# Mutating a minibinder against an N-acetyltransferase domain-containing protein

The binder covers a patch of helices, strands and loops on its target, an N-acetyltransferase domain-containing protein. Acidic, basic and aromatic side chains share this surface. All structures and binding changes here are computed predictions, not measurements.

Target sequence: MNIEIKEAQGLPEQIVELEKQASKEGFAFVQRLIDEYQSAKNRFDQPGEFLLFAYDQDKLIACGGLNQQWNDQEVEQGIGRVRRFYVLPEYRKHGVGKLLLQYLEKKARPHFSALCLDTETKSAAHFYQKQNYVYVENHPNYNYFKYLV

Starting minibinder, 94 residues: GFKPYKVKNVSPESIKEIQNVLAELKKALEKELSKKPTDKVIPMLYYIRKNLRLLGNEIKKLEKFKDSEEYKEVDKTASELLKIAAEILNKLDQ

In silico complex, binder last:
């Protein structure tokens, strides 16, 4: 397995395969990634933002992005939000998620002092906890948080 | 659709109305979970989740009401609603 991570320059054609699998699992957020990127609602193009794609050779196997953190129409300064983080099921528990998240965190550090995200999925929560994200119960739109050092 | 929930002061006079509003909200959220909701509901779902957390925190501070069946039922319904809202948000906004 030879994993290469690339920053987005448009959506790769293979994104439809990630969307198809995510929809099979009951997730709509990969379709929302595609729709918002195509409509220019969210192209991960604000200061500090980016979208990453992970490949096993030529096969797209994962994606993950970083947006500015917003709360009620205000940017929360210095905080980035992990978004659209998805790994194909057959590549889970092989370290792909960890590799992609560590790359994302490293790329985030010049602009953000902390990252946040929201999940209630038990397996995702365990993954982020293993990556030293801490549960936060009193923020309206995220529940995991990590200072970047 | 459904209406956004706002925290109300919990009191003997309001507790039954609060339960009725939560029951209607639960029905509306369960309907959204069973279909393909659009991204238009996301800000409203975060607002509802915030207000249900506030309700749950406030009701637990009221020692006078901790043994009331009506109070227990409101807390139970709010907790169920929080799980439903989280499930919808997990589908839409990860």

Each candidate is made from and compared with the baseline, the best design so far. Mutations are always in the binder.

1. Is the target predicted to be held more firmly with N90H, in helix 3? No, less firmly. Neither the starting design nor the histidine variant can be placed reliably on the target, so contacts offer no explanation.

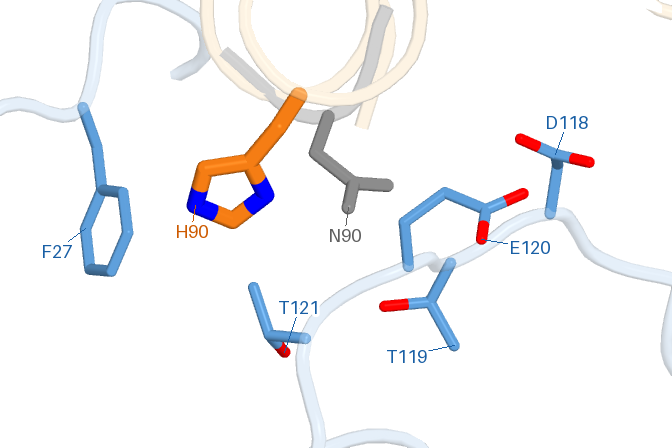
N90H with target F27, D118, T119, E120 and T121, showing the old side chain in gray, the new in orange and target residues in blue. Here and below, any dashes link polar atoms that lie close in one sampled model; the text counts only contacts that most of the models share.

2. Does P43E, in helix 2, lose or gain predicted affinity? It gains, and becomes the baseline. The binder now has a defined placement, although E43 makes no lasting target contact. Removing a proline may steady the helix.

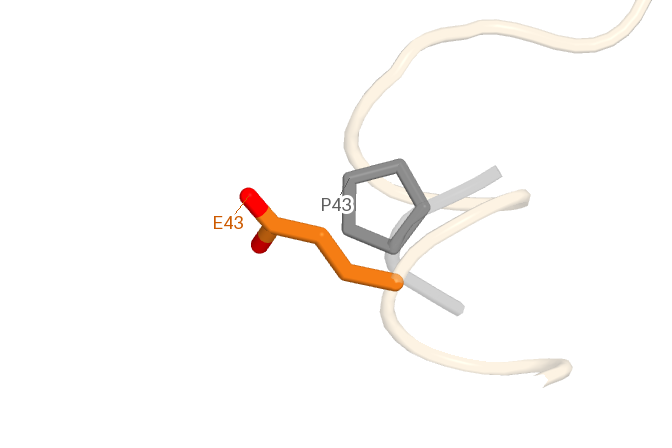
P43E, with no target residue close enough to draw.

3. Does Q94V, at the C-terminus, outperform the baseline in modelled binding? No, it underperforms. Q94 rests against target F29 and hydrogen-bonds to target T119 and, through its backbone, target R84. With valine the placement becomes uncertain, perhaps because a short, branched side chain lacks glutamine's polar reach.

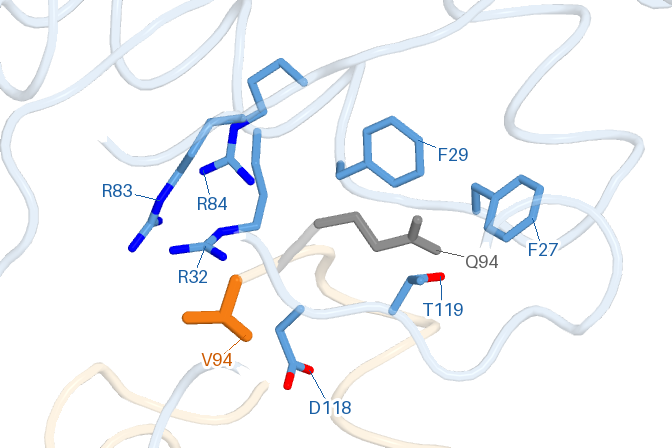
Q94V laid onto the earlier pose, with target F29, R84 and T119.

4. Would N90A be expected to bind better or worse? Worse. N90 lies against target E120 and hydrogen-bonds to target T121 and the backbones of both. Alanine's side chain cannot form those bonds, which may be why this candidate has no reliable placement.

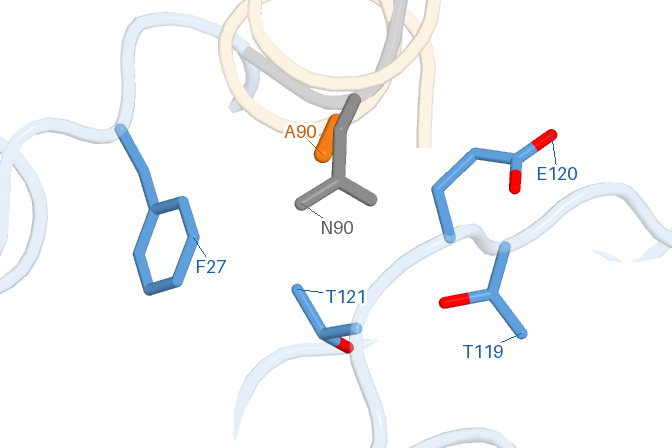
N90A with target F27, T119, E120 and T121.

5. Is K50M with K91L a predicted gain, a loss or neutral? A large loss. In helix 2, K50 leans on target P140, while in helix 3, K91 forms backbone hydrogen bonds with target A28 and F29. The double mutant has no dependable placement, and neither mutation can be blamed alone.

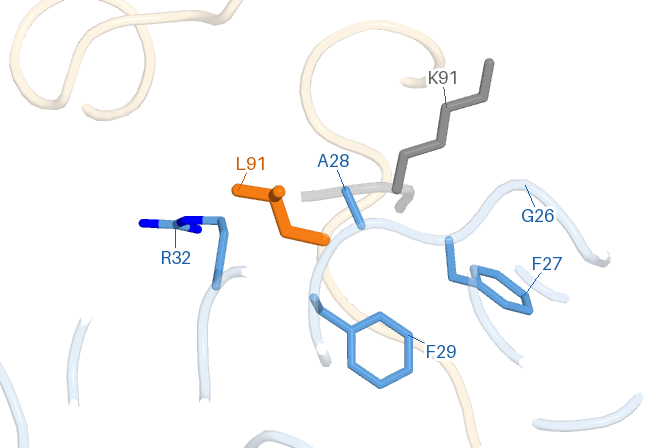
K91L laid onto the earlier pose, with target F27, A28 and F29.

6. Does N90Y make a better, worse or equivalent binder in the model? A worse one. The placement again becomes uncertain. A bulky tyrosine probably cannot reproduce asparagine's close hydrogen bonds to target E120 and T121.

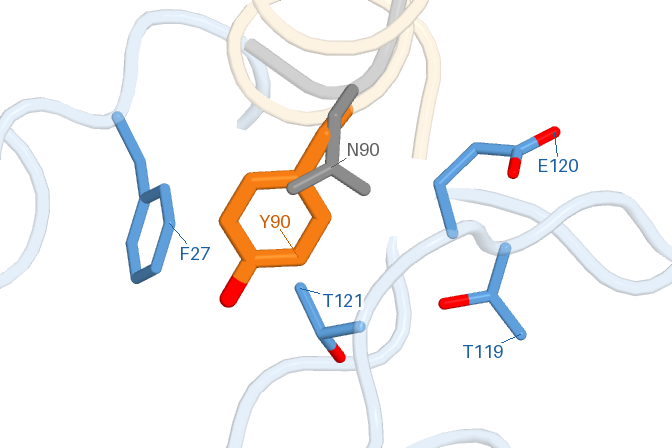
N90Y with target F27, T119, E120 and T121.

7. Are K40E in helix 2 and E73K in helix 3 together predicted to tighten binding? Yes, greatly, and both are kept. Neither position touches the target steadily, before or after. Elsewhere, binder I42 settles against target R32, and binder R49 meets target D118 while nearing the like-charged R81. Binder D39 leaves the repulsive target E36 but loses its salt bridge to target K41, and binder Y46 loses its hydrogen bond to target R81. Altered surface charge may reseat the helix, but the mutations' effects cannot be separated.

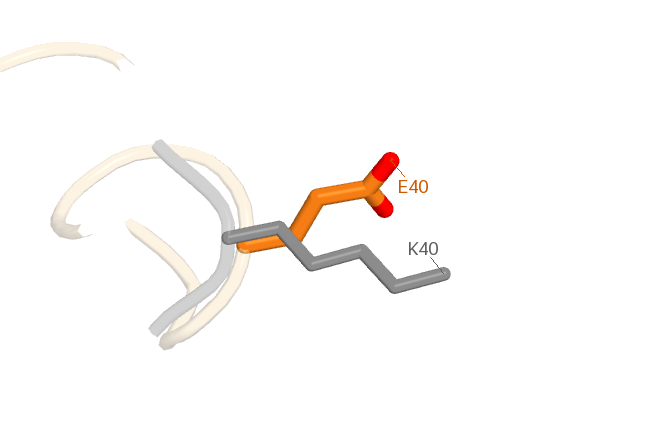
K40E, with the old binder laid onto the new pose and no target residue close enough to draw.

8. Does computed affinity rise or fall with L92R, in helix 3? It falls sharply. The backbone of L92 hydrogen-bonds to target R32, whereas the variant cannot be placed with confidence. A new positive charge near that arginine may be repelled.

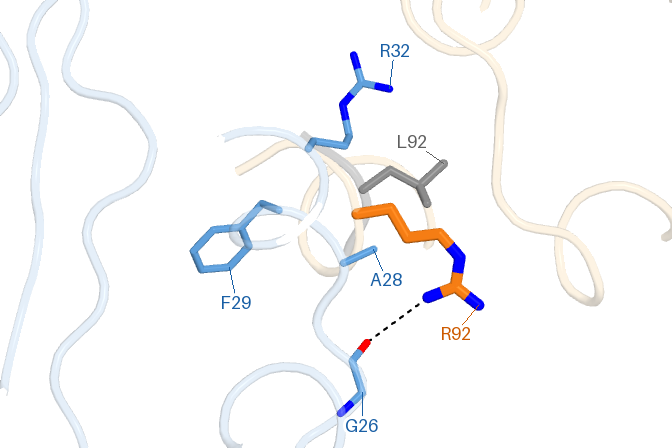
L92R with target G26, A28, F29 and R32.

9. Does G56K with N90A beat the baseline in predicted binding? No, it falls short. In helix 2, G56 only grazes target N138, while K56 and its neighbour N57 both press against it. However, A90 gives up the hydrogen bonds to target E120 and T121, and binder Q94 loses a backbone bond to target R84. These losses may outweigh the new packing, though either mutation could be responsible.

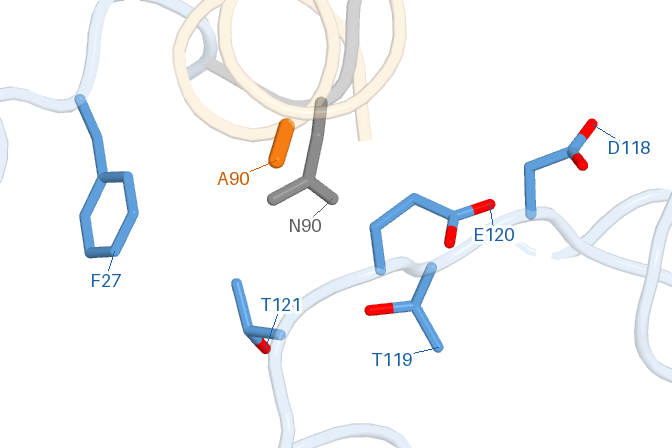
N90A with target F27, D118, T119, E120 and T121.

10. Should we expect better or worse binding from Y47E, in helix 2? Better, and it joins the baseline. Neither side chain has a steady target partner, and binder K50 loses a hydrogen bond to target N71. The contacts do not explain the gain.

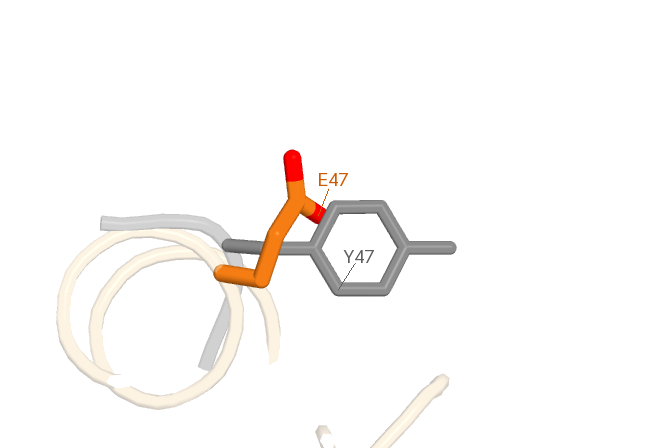
Y47E, with no target residue close enough to draw.

11. On this baseline, is N90A a gain, a loss or neutral for modelled binding? About neutral, so it is not kept. Alanine loses the hydrogen bonds but still rests on target E120, and the backbone of binder D93 gains a bond to target R83. The interface may now depend less on N90.

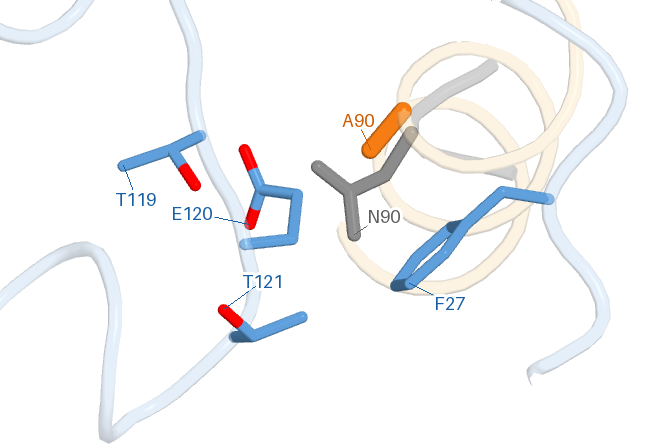
N90A with target F27, T119, E120 and T121.

12. Is I88K, in helix 3, predicted to be better, worse or equivalent? Far better, and it is carried forward. Neither residue contacts the target steadily. Binder D93 gains a backbone hydrogen bond to target R83, but N90 loses its bonds to target E120 and T121, L92 loses its bond to target R32, and D39 nears the like-charged target E36. These shifts hardly explain the gain, though lysine may suit an exposed site better than isoleucine.

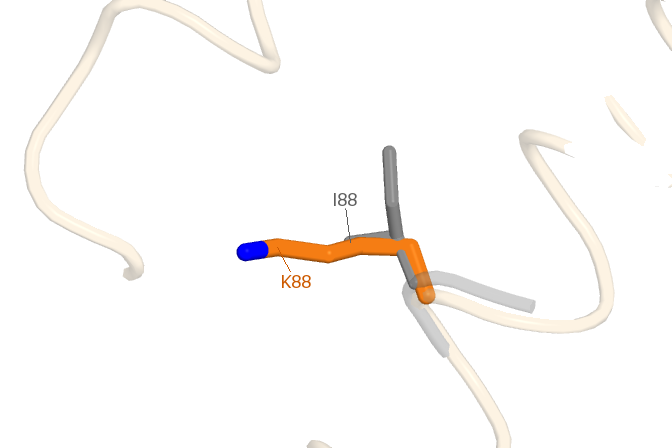
I88K, with no target residue close enough to draw.

13. Does R53I, in helix 2, give a firmer predicted grip? No, a far weaker one. R53 forms a salt bridge with target D118 and lies along target N138, H139 and P140. Isoleucine keeps the packing but loses the bridge, suggesting that the charge matters.

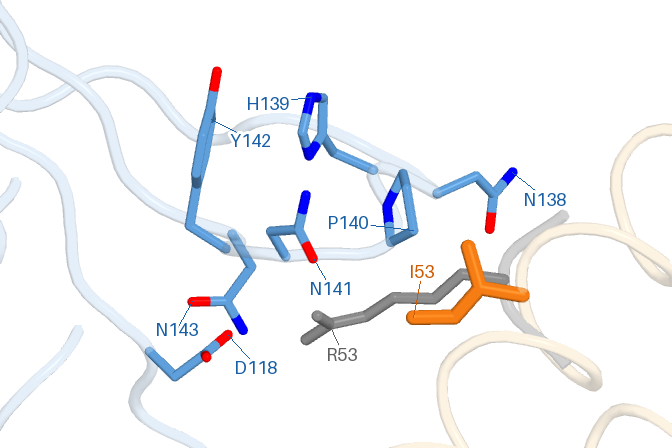
R53I with target D118, N138, H139 and P140.

14. Does R53W gain or lose computed affinity? It loses heavily. Tryptophan covers the same loop and adds a hydrogen bond to the backbone of target E137. That apparently cannot replace the bridge to target D118, and binder L54 and N57 also lose contacts with the loop.

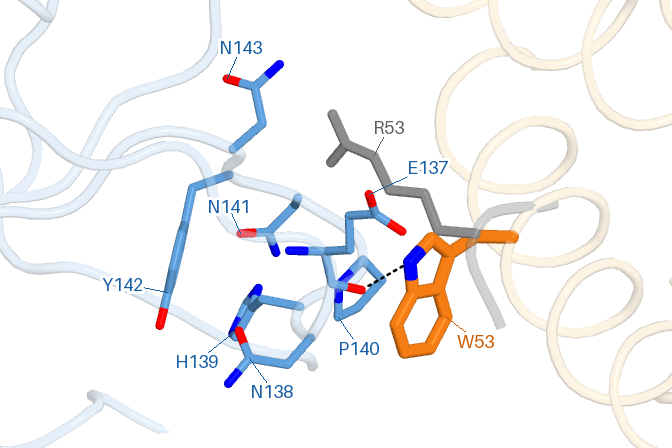
R53W with target E137, N138, H139 and P140.

15. Is K91Q expected to outperform the baseline? No, they perform about alike, and lysine stays. Glutamine loses the contact with target F27 and a hydrogen bond to the backbone of target E25, but keeps the backbone pairing with target A28. The main chain may matter most here.

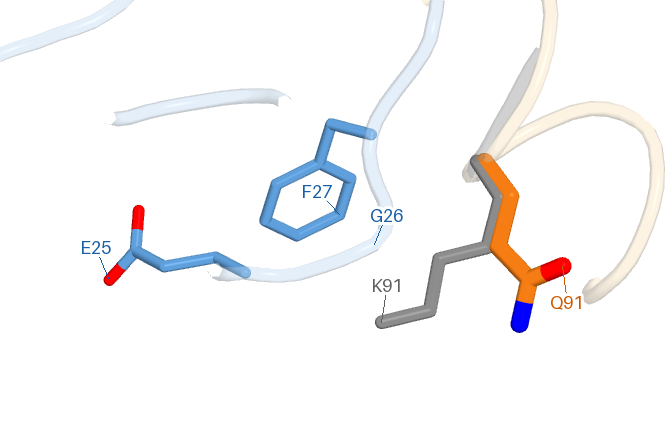
K91Q with target E25, G26 and F27.

16. Would R53Q with D93Q bind better or worse in the model? Far worse. Q53 has no lasting target contact, and the binder shifts. At the end of helix 3, D93 forms salt bridges with target R32, R83 and R84, whereas Q93 only hydrogen-bonds to R32. Both lost charges plausibly contribute, but D93Q is not tested alone.

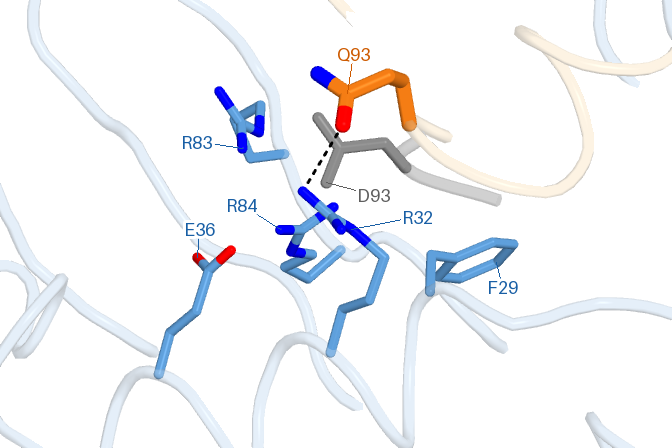
D93Q with target R32, E36, R83 and R84.

17. Is R53Y with E87F a gain, a loss or neutral for predicted binding? A large loss. Tyrosine keeps the loop packing and hydrogen-bonds to the backbone of target N138, but lacks the bridge to target D118. In helix 3, F87 only brushes target E120, where E87 sits snugly. The missing bridge fits the other results at position 53, though E87F may contribute.

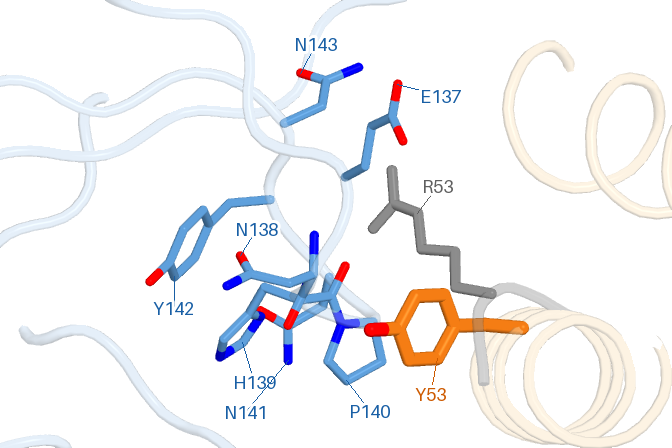
R53Y with target E137, N138, H139 and P140.

The best design is candidate 12, which carries K40E, P43E, Y47E, E73K and I88K. It has a confidently modelled interface and is predicted to bind far better than the start.

Final sequence: GFKPYKVKNVSPESIKEIQNVLAELKKALEKELSKKPTDEVIEMLYEIRKNLRLLGNEIKKLEKFKDSEEYKKVDKTASELLKIAAEKLNKLDQ

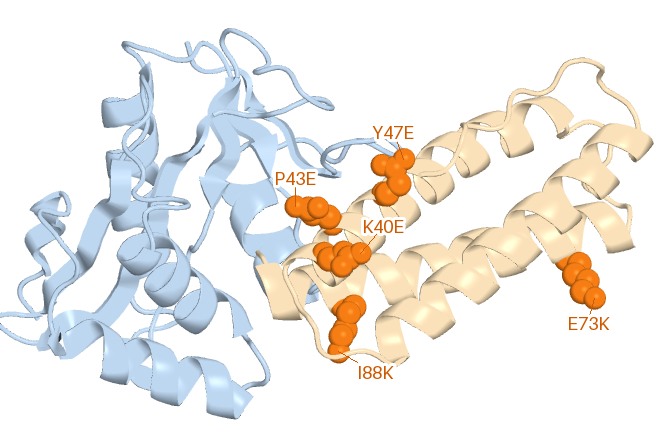
The final complex, with the target in pale blue, the binder in pale orange and side chains that differ from the start as orange spheres.

The predictions favor complementary charges on helices 2 and 3. Binder position 53 wants arginine, which reaches target D118 while lying along the N138 to P140 loop. Aspartate at binder position 93 suits target R32, R83 and R84, and glutamine at 94 fits against target F29. Supporting salt bridges join binder D39 to target R32 and K41, binder R49 to target D118, binder K50 to target D72, and binder K60 to target E137.

The predictions disfavor uncharged replacements for binder R53, arginine at 92 and valine at 94. Asparagine is the safest choice at 90, although a later baseline tolerates alanine, and position 91 accepts glutamine. Every retained mutation places a charged side chain where it has no steady target contact, so the predictions favor preserving the contacting residues while tuning the helices around them.